The target is DNA-directed RNA polymerase subunit Rpo4.

Target sequence: MQTRASRAYIIKRISNIMEVLKERLITNAEALKILEKREKKGELTYEQKKSLEILKKFSKISEDKAKKLAEELRKIEKLRERHIIAIVNLLPEDRDDLRVIMHKDYGLLDEEEKIQILETVKKFI

Starting antibody Fv, with heavy (H:) and light (L:) chains each numbered sequentially: VH: QVQLVQSGAEVKKPGASVKVSCKAFGYTFTSHFIHWVRQAPGQGLEWVGWISTANGYSNYAQKFQGRVTMTRDTSISTAYMELSRLRSDDTAVYYCARFIGKSTGFGIWGQGTMVTVSS VL: DIQMTQSPSSVSASVGDRVTIACRASDSIYNYLNWYQQRPGKAPQLLIYAANNLQSGVPSRFSGSGSGTDFTLTINSLQPEDFATYYCQQSQRGPATFGGGTKLEIK

Predicted structure:
């Protein structure tokens, strides 16, 4: 069972994993796919093997769904790539989830944008 | 003066479709979603869905999925709601509405469009 | 979906009375609750947003309170123009949902 504090900690851990994998932001679903491909080739480092275990446990949607969700979220012009990646990874269900994910940038969203984000995520979960 | 003005009353037979319009005045049309809310005679309020006027994206209440289509024409600042395969329990006043300020309250409402479905 | 339960469904009162209307959400909606007044034959009008904020132009005899799941609309010193139907509505989570309404009638 996970609390809000546990989710914030997991967000930070997953963000660090993304930096280790590539010099760009990617979704957990894409990272999982990349690491699974490398695992089949026997090419994982120790840290990458740990990252794979975390992603298997906490990645909740397929790579295809993650790409489609990200595409829909890009229609919201105020969202930057870092926001879209975090939303796809964490799948906020309500405004409190979204506030945690957006942190200091939450206040940049108007109420229509918050509604659009949350209802779009709901379509994919 | 911010205003939403709707099309006039409609009388339809079961199985037909109706398309209600909602024209916006006094603000940048693409800055706010248009929501649709209906009210059957003597009954409460029921949310139908919203449309993003900026990009045309929409979301509908599950009850209306497959029967409702929301569109907009930004060149004339007008949103539309089309309800198909009408039945008698679709008889209602249909309102368009939008948020006001930074709240999620519907502070601006159209005057309502009565749609009557009878054989 | 979040269900909104409103009580009472109707109330009879006299001018000058204090009236309290309750609204309960099936799950926490924090303070994302709005109140509307609807006079016969007219569109609803927003009275209160975010549980306790008066909309511009609404008389101070209207007030809202509550958070989480239990909310109250209070009308102090009822006026003739206040005889209408009142609705609560949550905006925390889609789809937006309304209470069943409370009809306020003159005694």
């Amino acid at each position: 069972m996970q609390t809000r504090a546990s989710r914030a900690y997991i967000i930070k851990r997953i963000s660090n994993i993304m930096e280790v994998l590539k010099e760009r932001l990617i979704t957990n679903a894409e990272a999982l796919k990349i690491l699974e491909k490398r695992e089949k080739k026997g090419e994982l480092t120790y840290e990458q093997k740990k990252s794979l275990e975390i992603l298997k446990k906490f990645s909740k949607i397929s790579e295809d769904k993650a790409k489609k969700l990200a595409e829909e979220l890009r229609k919201i012009e105020k969202l930057r790539e870092r926001h879209i990646i975090a939303i796809v990874n964490l799948l906020p269900e309500d405004r409190d989830d979204l506030r945690v994910i957006m942190h200091k940038d939450y206040g940049l969203l108007d109420e229509e944008e918050k509604i659009q984000i949350l209802e779009t995520v709901k379509k994919f979960i | 003066q911010v205003q939403l003005v709707q099309s006039g009353a409609e009388v339809k037979k079961p199985g037909a479709s109706v398309k209600v319009s909602c024209k916006a005045f006094g603000y940048t049309f693409t800055s706010h979603f248009i929501h649709w809310v209906r009210q059957a005679p003597g009954q409460g309020l029921e949310w139908v869905g919203w449309i993003s006027t900026a990009n045309g994206y929409s979301n509908y209440a599950q009850k209306f999925q497959g029967r409702v289509t929301m569109t907009r024409d930004t060149s004339i600042s007008t949103a539309y709601m089309e309800l198909s395969r009408l039945r008698s329990d679709d008889t209602a006043v249909y309102y368009c509405a939008r948020f006001i300020g930074k709240s999620t309250g519907f502070g601006i409402w159209g005057q309502g469009t009565m749609v009557t479905v009878s054989s | 979906d979040i269900q909104m339960t409103q009580s009472p469904s109707s109330v009879s009162a006299s001018v000058g009375d204090r009236v309290t209307i309750a609204c309960r959400a099936s799950d926490s909606i924090y303070n994302y609750l709005n109140w509307y007044q609807q006079r016969p034959g007219k569109a609803p009008q927003l009275l209160i947003y975010a549980a306790n904020n008066l909309q511009s132009g609404v008389p101070s005899r209207f007030s809202g309170s509550g958070s989480g799941t239990d909310f109250t609309l209070t009308i102090n010193s009822l006026q003739p123009e206040d005889f209408a139907t009142y609705y609560c509505q949550q905006s925390q989570r889609g789809p937006a949902t309304f209470g069943g309404g409370t009809k306020l009638e003159i005694k």

All structures and outcomes here come from computation, and none from a binding measurement.

The first variant is H:Y57A, in CDR-H2, where the tyrosine only grazes target E72, K75, Q116, T120 and K123. The substitution is predicted to be harmless but brings no gain, so the starting design remains the parent, the design on which the next variant is built. Alanine keeps just a faint contact with Q116, which suggests that the large ring contributes little.

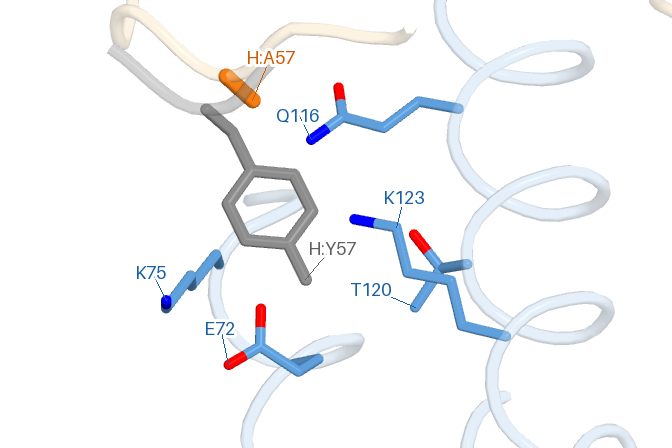
H:Y57A near target E72, K75, Q116, T120 and K123, with the old side chain gray, the new one orange and target residues blue. Dashes in these pictures mark polar contacts in a single prediction; the text follows the consensus of the predictions, so the two can differ.

H:Y57V replaces the same loosely placed tyrosine with valine. This variant is superior by the score and becomes the parent. Valine rests against target K75 and Q116, and H:N55 gains a hydrogen bond to the K75 backbone, although H:F99 loses its contact with target E111. A compact, branched side chain probably fits this surface better than a bulky ring while reaching farther than alanine.

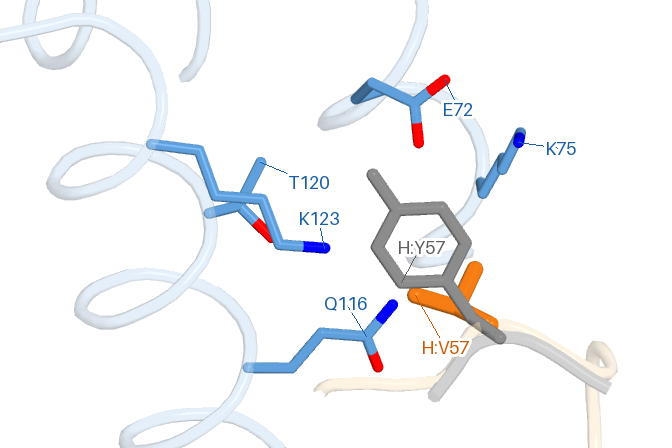
H:Y57V with target E72, K75, Q116, T120 and K123.

In CDR-H1, H:F33L changes a phenylalanine that lies against target E112 and Q116. By the model, the variant is about as likely to bind as the parent, which is kept. Leucine preserves both contacts and adds a backbone hydrogen bond to E112, while H:H32 also settles against that glutamate. An aliphatic side chain can apparently do the ring's work here, and added contacts need not mean a better design.

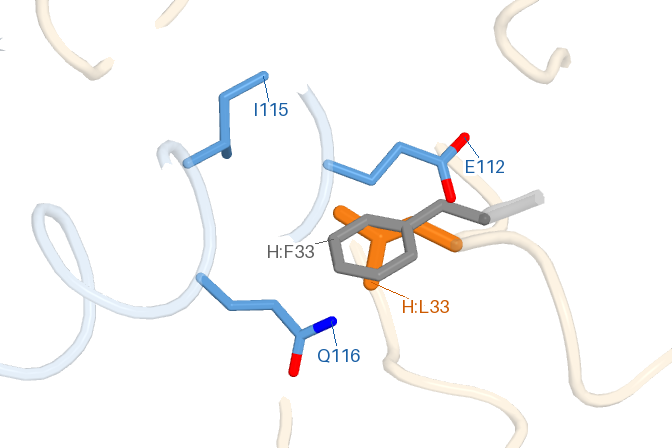
H:F33L beside target E112, I115 and Q116.

H:W50D/H:F99W alters two aromatic residues. H:W50 in CDR-H2 covers target I115 and Q116 and hydrogen bonds to E119, while H:F99 in CDR-H3 meets target E112 and I115. The pair is predicted to weaken binding greatly and is dropped. The model cannot place this variant reliably, so its contacts are unknown. Aspartate removes a broad surface and brings negative charge toward an acidic helix, and tryptophan may crowd position 99, but the two effects cannot be separated.

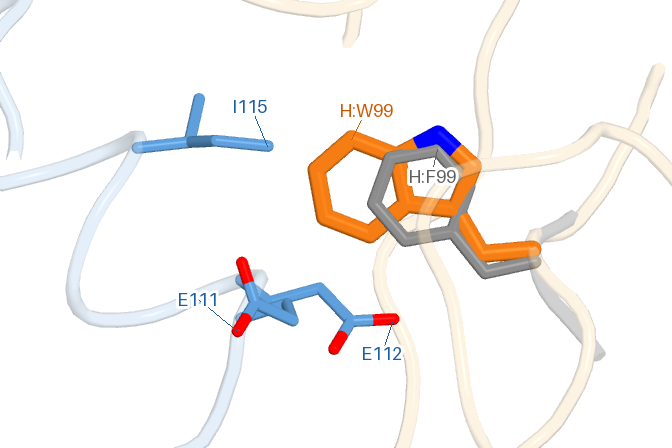
H:F99W laid onto the parent's pose, with target E111, E112 and I115.

H:V57N/H:N59R lies within CDR-H2. The valine contacts target K75 and Q116, and H:N59 hydrogen bonds to target E119 while leaning on K123. This variant is less likely to bind, by the model, and the parent stays. No dependable binding arrangement emerges. A polar asparagine may give up the valine's packing, or the long arginine may sit poorly beside the positive K123.

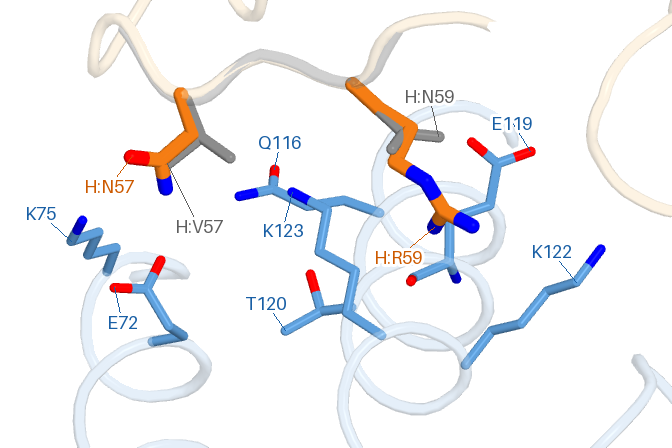
H:V57N/H:N59R laid onto the parent's pose, near target K75, Q116, E119 and K123.

L:Y32I changes the CDR-L1 tyrosine that lies against target R95. The substitution is predicted to be harmful and is not kept. The antibody's placement becomes uncertain. An aromatic ring offers arginine a flat face to rest on, which a branched isoleucine probably cannot reproduce.

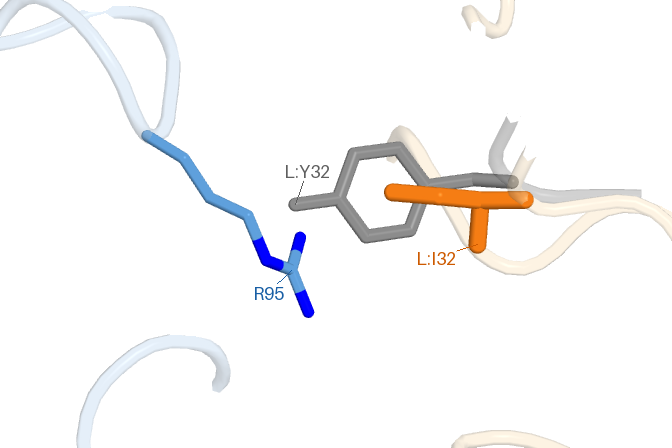
L:Y32I next to target R95.

H:V57A/L:Q92Y trims the valine touching target K75 and Q116 and replaces a CDR-L3 glutamine whose backbone hydrogen bonds to target R95. The result is far inferior by the score, leaving the parent in place. There is no trustworthy complex to inspect. Alanine presumably surrenders the valine's advantage, but since it was tolerated in the starting design, the size of the drop suggests that the tyrosine, or the combination, also costs something.

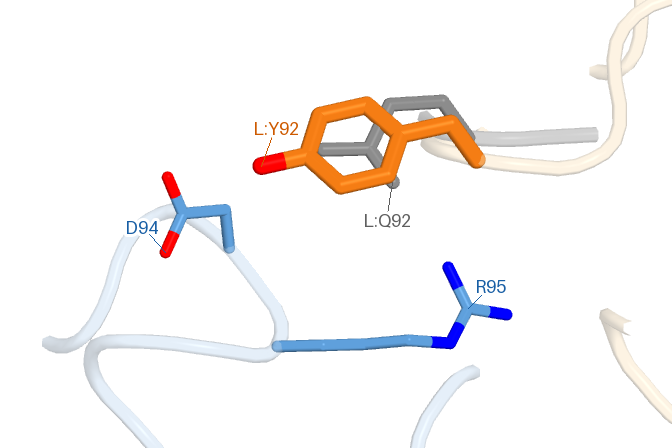
L:Q92Y laid onto the parent's pose, with target D94 and R95.

H:H32Y/H:N55F puts larger, aromatic side chains into CDR-H1 and CDR-H2. The histidine only brushes target E112, whereas the asparagine hydrogen bonds to the backbone of target K75. The model finds this variant much less likely to bind, and it is set aside. Its position on the target is unresolved. A phenylalanine side chain cannot make the asparagine's hydrogen bond, which is one plausible cause, though the tyrosine may share the blame.

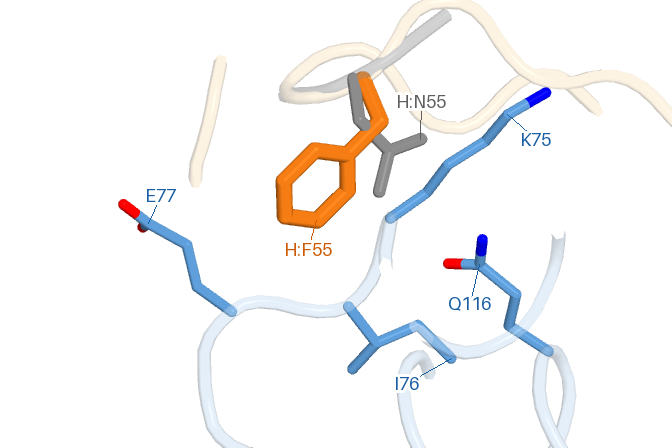
H:N55F laid onto the parent's pose, near target K75, I76, E77 and Q116.

L:S91H enlarges a CDR-L3 serine that hydrogen bonds through its backbone to target R95. The change is predicted to weaken binding, so serine stays. The model settles on no reliable complex. Histidine has the same backbone atoms, but its bulk may disturb the loop shape that presents them to R95.

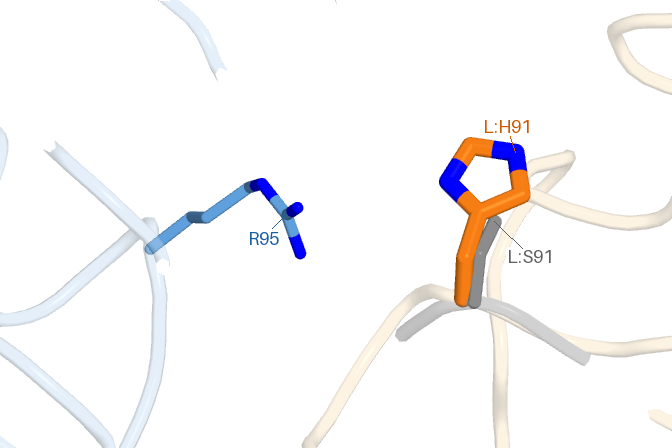
L:S91H laid onto the parent's pose, beside target R95.

H:F33S/L:Y32D exchanges a ring in each chain for a small polar residue. H:F33 rests on target E112 and Q116, and L:Y32 on target R95. The combination is predicted to be very harmful, and the parent is retained. The modelled complex is too uncertain to show new contacts. Both positions probably lose packing surface, and any attraction between the aspartate and R95 seems unable to make up for it.

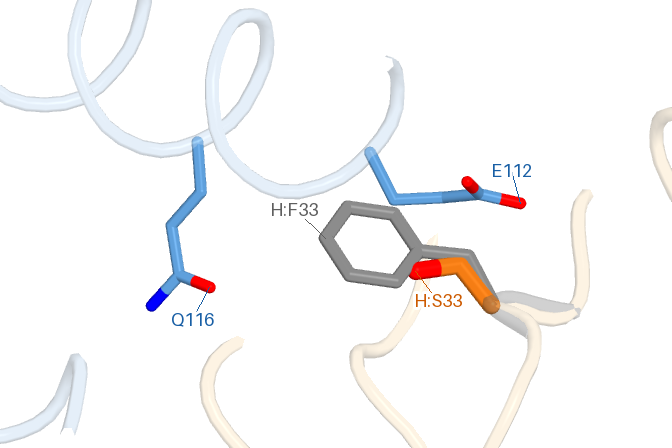
H:F33S laid onto the parent's pose, with target E112 and Q116.

H:H32R/L:A96L replaces the histidine at the fringe of target E112 and a CDR-L3 alanine with no consistent target contact. Together they are predicted to be very helpful, and both pass into the new parent. The antibody shifts on the target, and L:L96 meets target I115, while H:R32 has no steady partner. H:H35 now touches and hydrogen bonds to target E112, and H:F33 trades target Q116 for D110. Both H:N55 and H:V57 lose their contacts with target K75. Leucine filling a space beside the hydrophobic I115 is an attractive explanation, but neither substitution is tested alone, so the credit belongs to the pair.

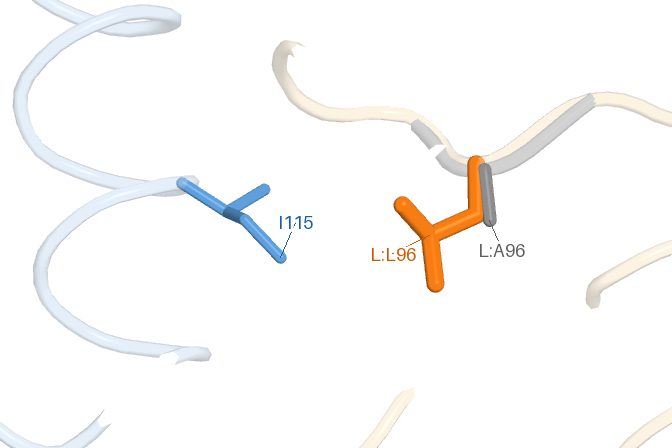
L:A96L beside target I115, with the previous parent laid onto the new pose.

L:L96F puts a ring in place of the leucine that touches target I115. This variant is inferior by the score, so leucine remains. Phenylalanine still reaches I115, but the antibody moves again. H:H35 loses its hold on target E112, and H:F33 returns from target D110 to Q116, while H:R32 gains a salt bridge with E112 and H:W50 packs against target E119. The larger, stiffer side chain may push the interface out of its more favorable alignment.

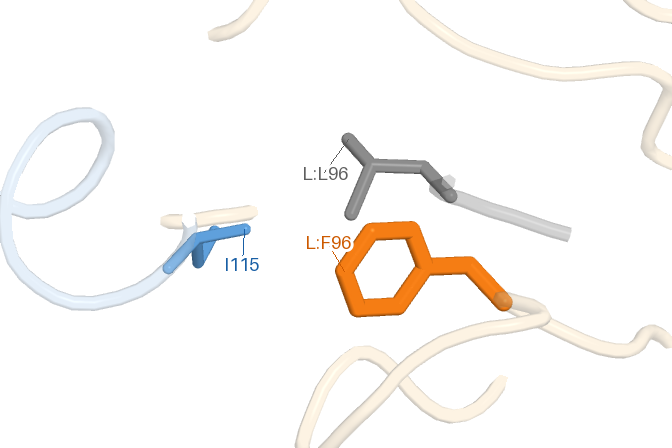
L:L96F next to target I115.

L:R93G removes a CDR-L3 arginine side chain that lies along target L118, E119 and K122, close to the positive charge of that lysine. Binding is predicted to weaken sharply, and the substitution is dropped. Glycine only skims target I115 and E119. Other interactions disappear too: the hydrogen bond from H:N59 to E119, the salt bridge from L:D27 to K122, and the hydrogen bond from L:Q92 to the backbone of target E93. The arginine's packing apparently outweighs any charge repulsion, and glycine may also loosen the loop.

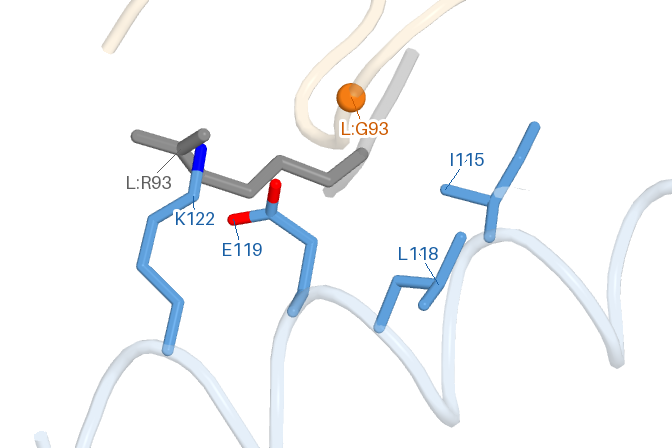
L:R93G with target I115, L118, E119 and K122.

L:R93Y swaps the same arginine, lying on target L118, E119 and K122, for tyrosine. By the model, the variant is less likely to bind, and arginine is kept. Tyrosine touches the same residues and removes the like charge, so the contacts do not explain the loss. The penalty is smaller than with glycine, which fits the idea that side chain bulk is useful here.

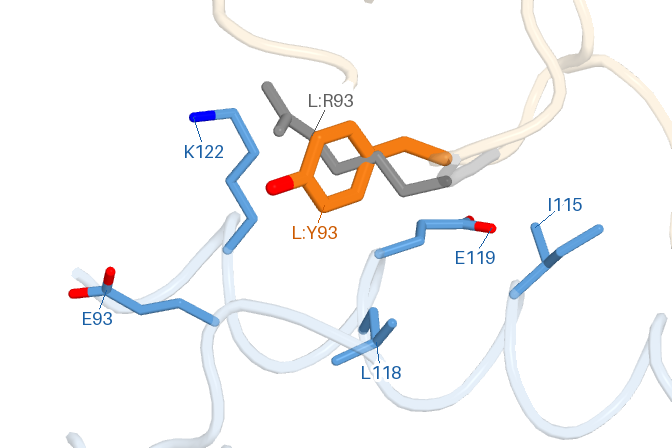
L:R93Y near target E93, I115, L118, E119 and K122.

L:Q92Y/L:R93Y places two tyrosines side by side in CDR-L3. In this parent, L:Q92 hydrogen bonds to the backbone of target E93 and, through both side chain and backbone, to R95, while L:R93 covers target L118, E119 and K122. The variant is far inferior by the score and is discarded. L:Y92 lies against R95 and keeps only its own backbone's hydrogen bond, and L:Y93 retains only L118. H:R32 gains a salt bridge with target D110, but H:F33 leaves that residue, and H:H35 and H:W50 no longer pack against target E112. The drop exceeds that of L:R93Y alone, suggesting that the glutamine's polar contacts matter.

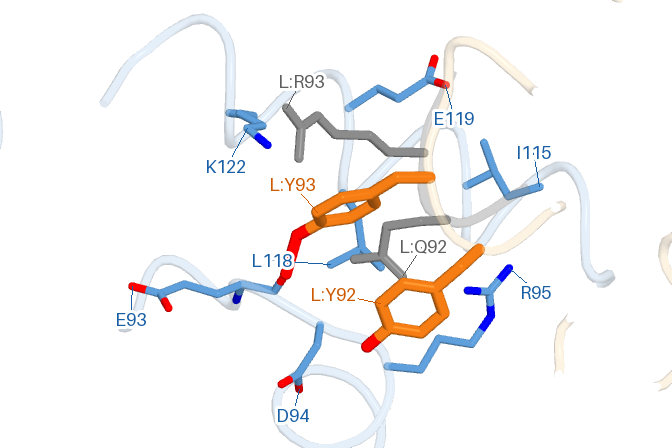
L:Q92Y/L:R93Y with target E93, D94, R95, L118, E119 and K122.

The best design overall is H:H32R/H:Y57V/L:A96L. It is far superior to the starting design by the score, and its interface is predicted with moderate confidence.

Final antibody Fv: VH: QVQLVQSGAEVKKPGASVKVSCKAFGYTFTSRFIHWVRQAPGQGLEWVGWISTANGVSNYAQKFQGRVTMTRDTSISTAYMELSRLRSDDTAVYYCARFIGKSTGFGIWGQGTMVTVSS VL: DIQMTQSPSSVSASVGDRVTIACRASDSIYNYLNWYQQRPGKAPQLLIYAANNLQSGVPSRFSGSGSGTDFTLTINSLQPEDFATYYCQQSQRGPLTFGGGTKLEIK

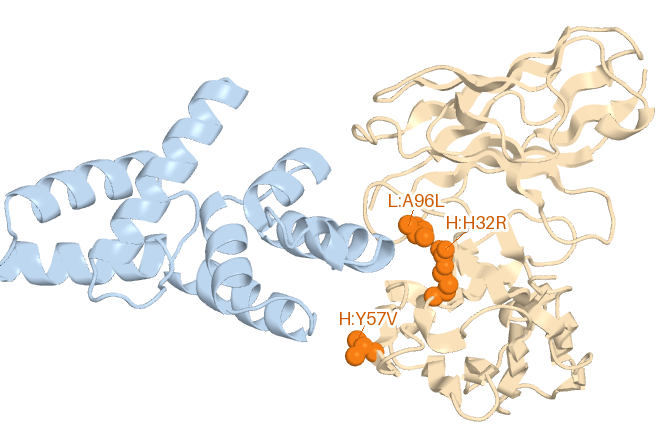
The final complex, with the target pale blue, the antibody pale orange and the side chains of H:H32R/H:Y57V/L:A96L as orange spheres.

The predictions favor a binder that covers the target helix from E111 to K122 while holding the segment from E93 to R95. On the helix, target I115 takes hydrophobic partners: H:W50, H:F99 and L:L96, where leucine is preferred to phenylalanine. H:F33 lies over target D110, E112 and E113, and leucine serves about as well there in the earlier pose. Polar residues meet the surrounding charges, with H:H35 at target E112, H:N59 at E119 and L:D27 at K122. The long L:R93 lies across target L118, E119 and K122 and fares better than tyrosine or glycine.

Around target R95, the model favors an aromatic ring at L:32, a small residue at L:91 and a hydrogen-bonding glutamine at L:92. At the edge of the site, H:N55 supplies a hydrogen bond to target E77, and valine is preferred to tyrosine or alanine at H:57, though that comparison comes from the earlier pose. The predictions argue against stripping large packing side chains, replacing hydrogen-bonding residues with bulky rings, and assuming that an extra salt bridge or a removed like charge must improve the design.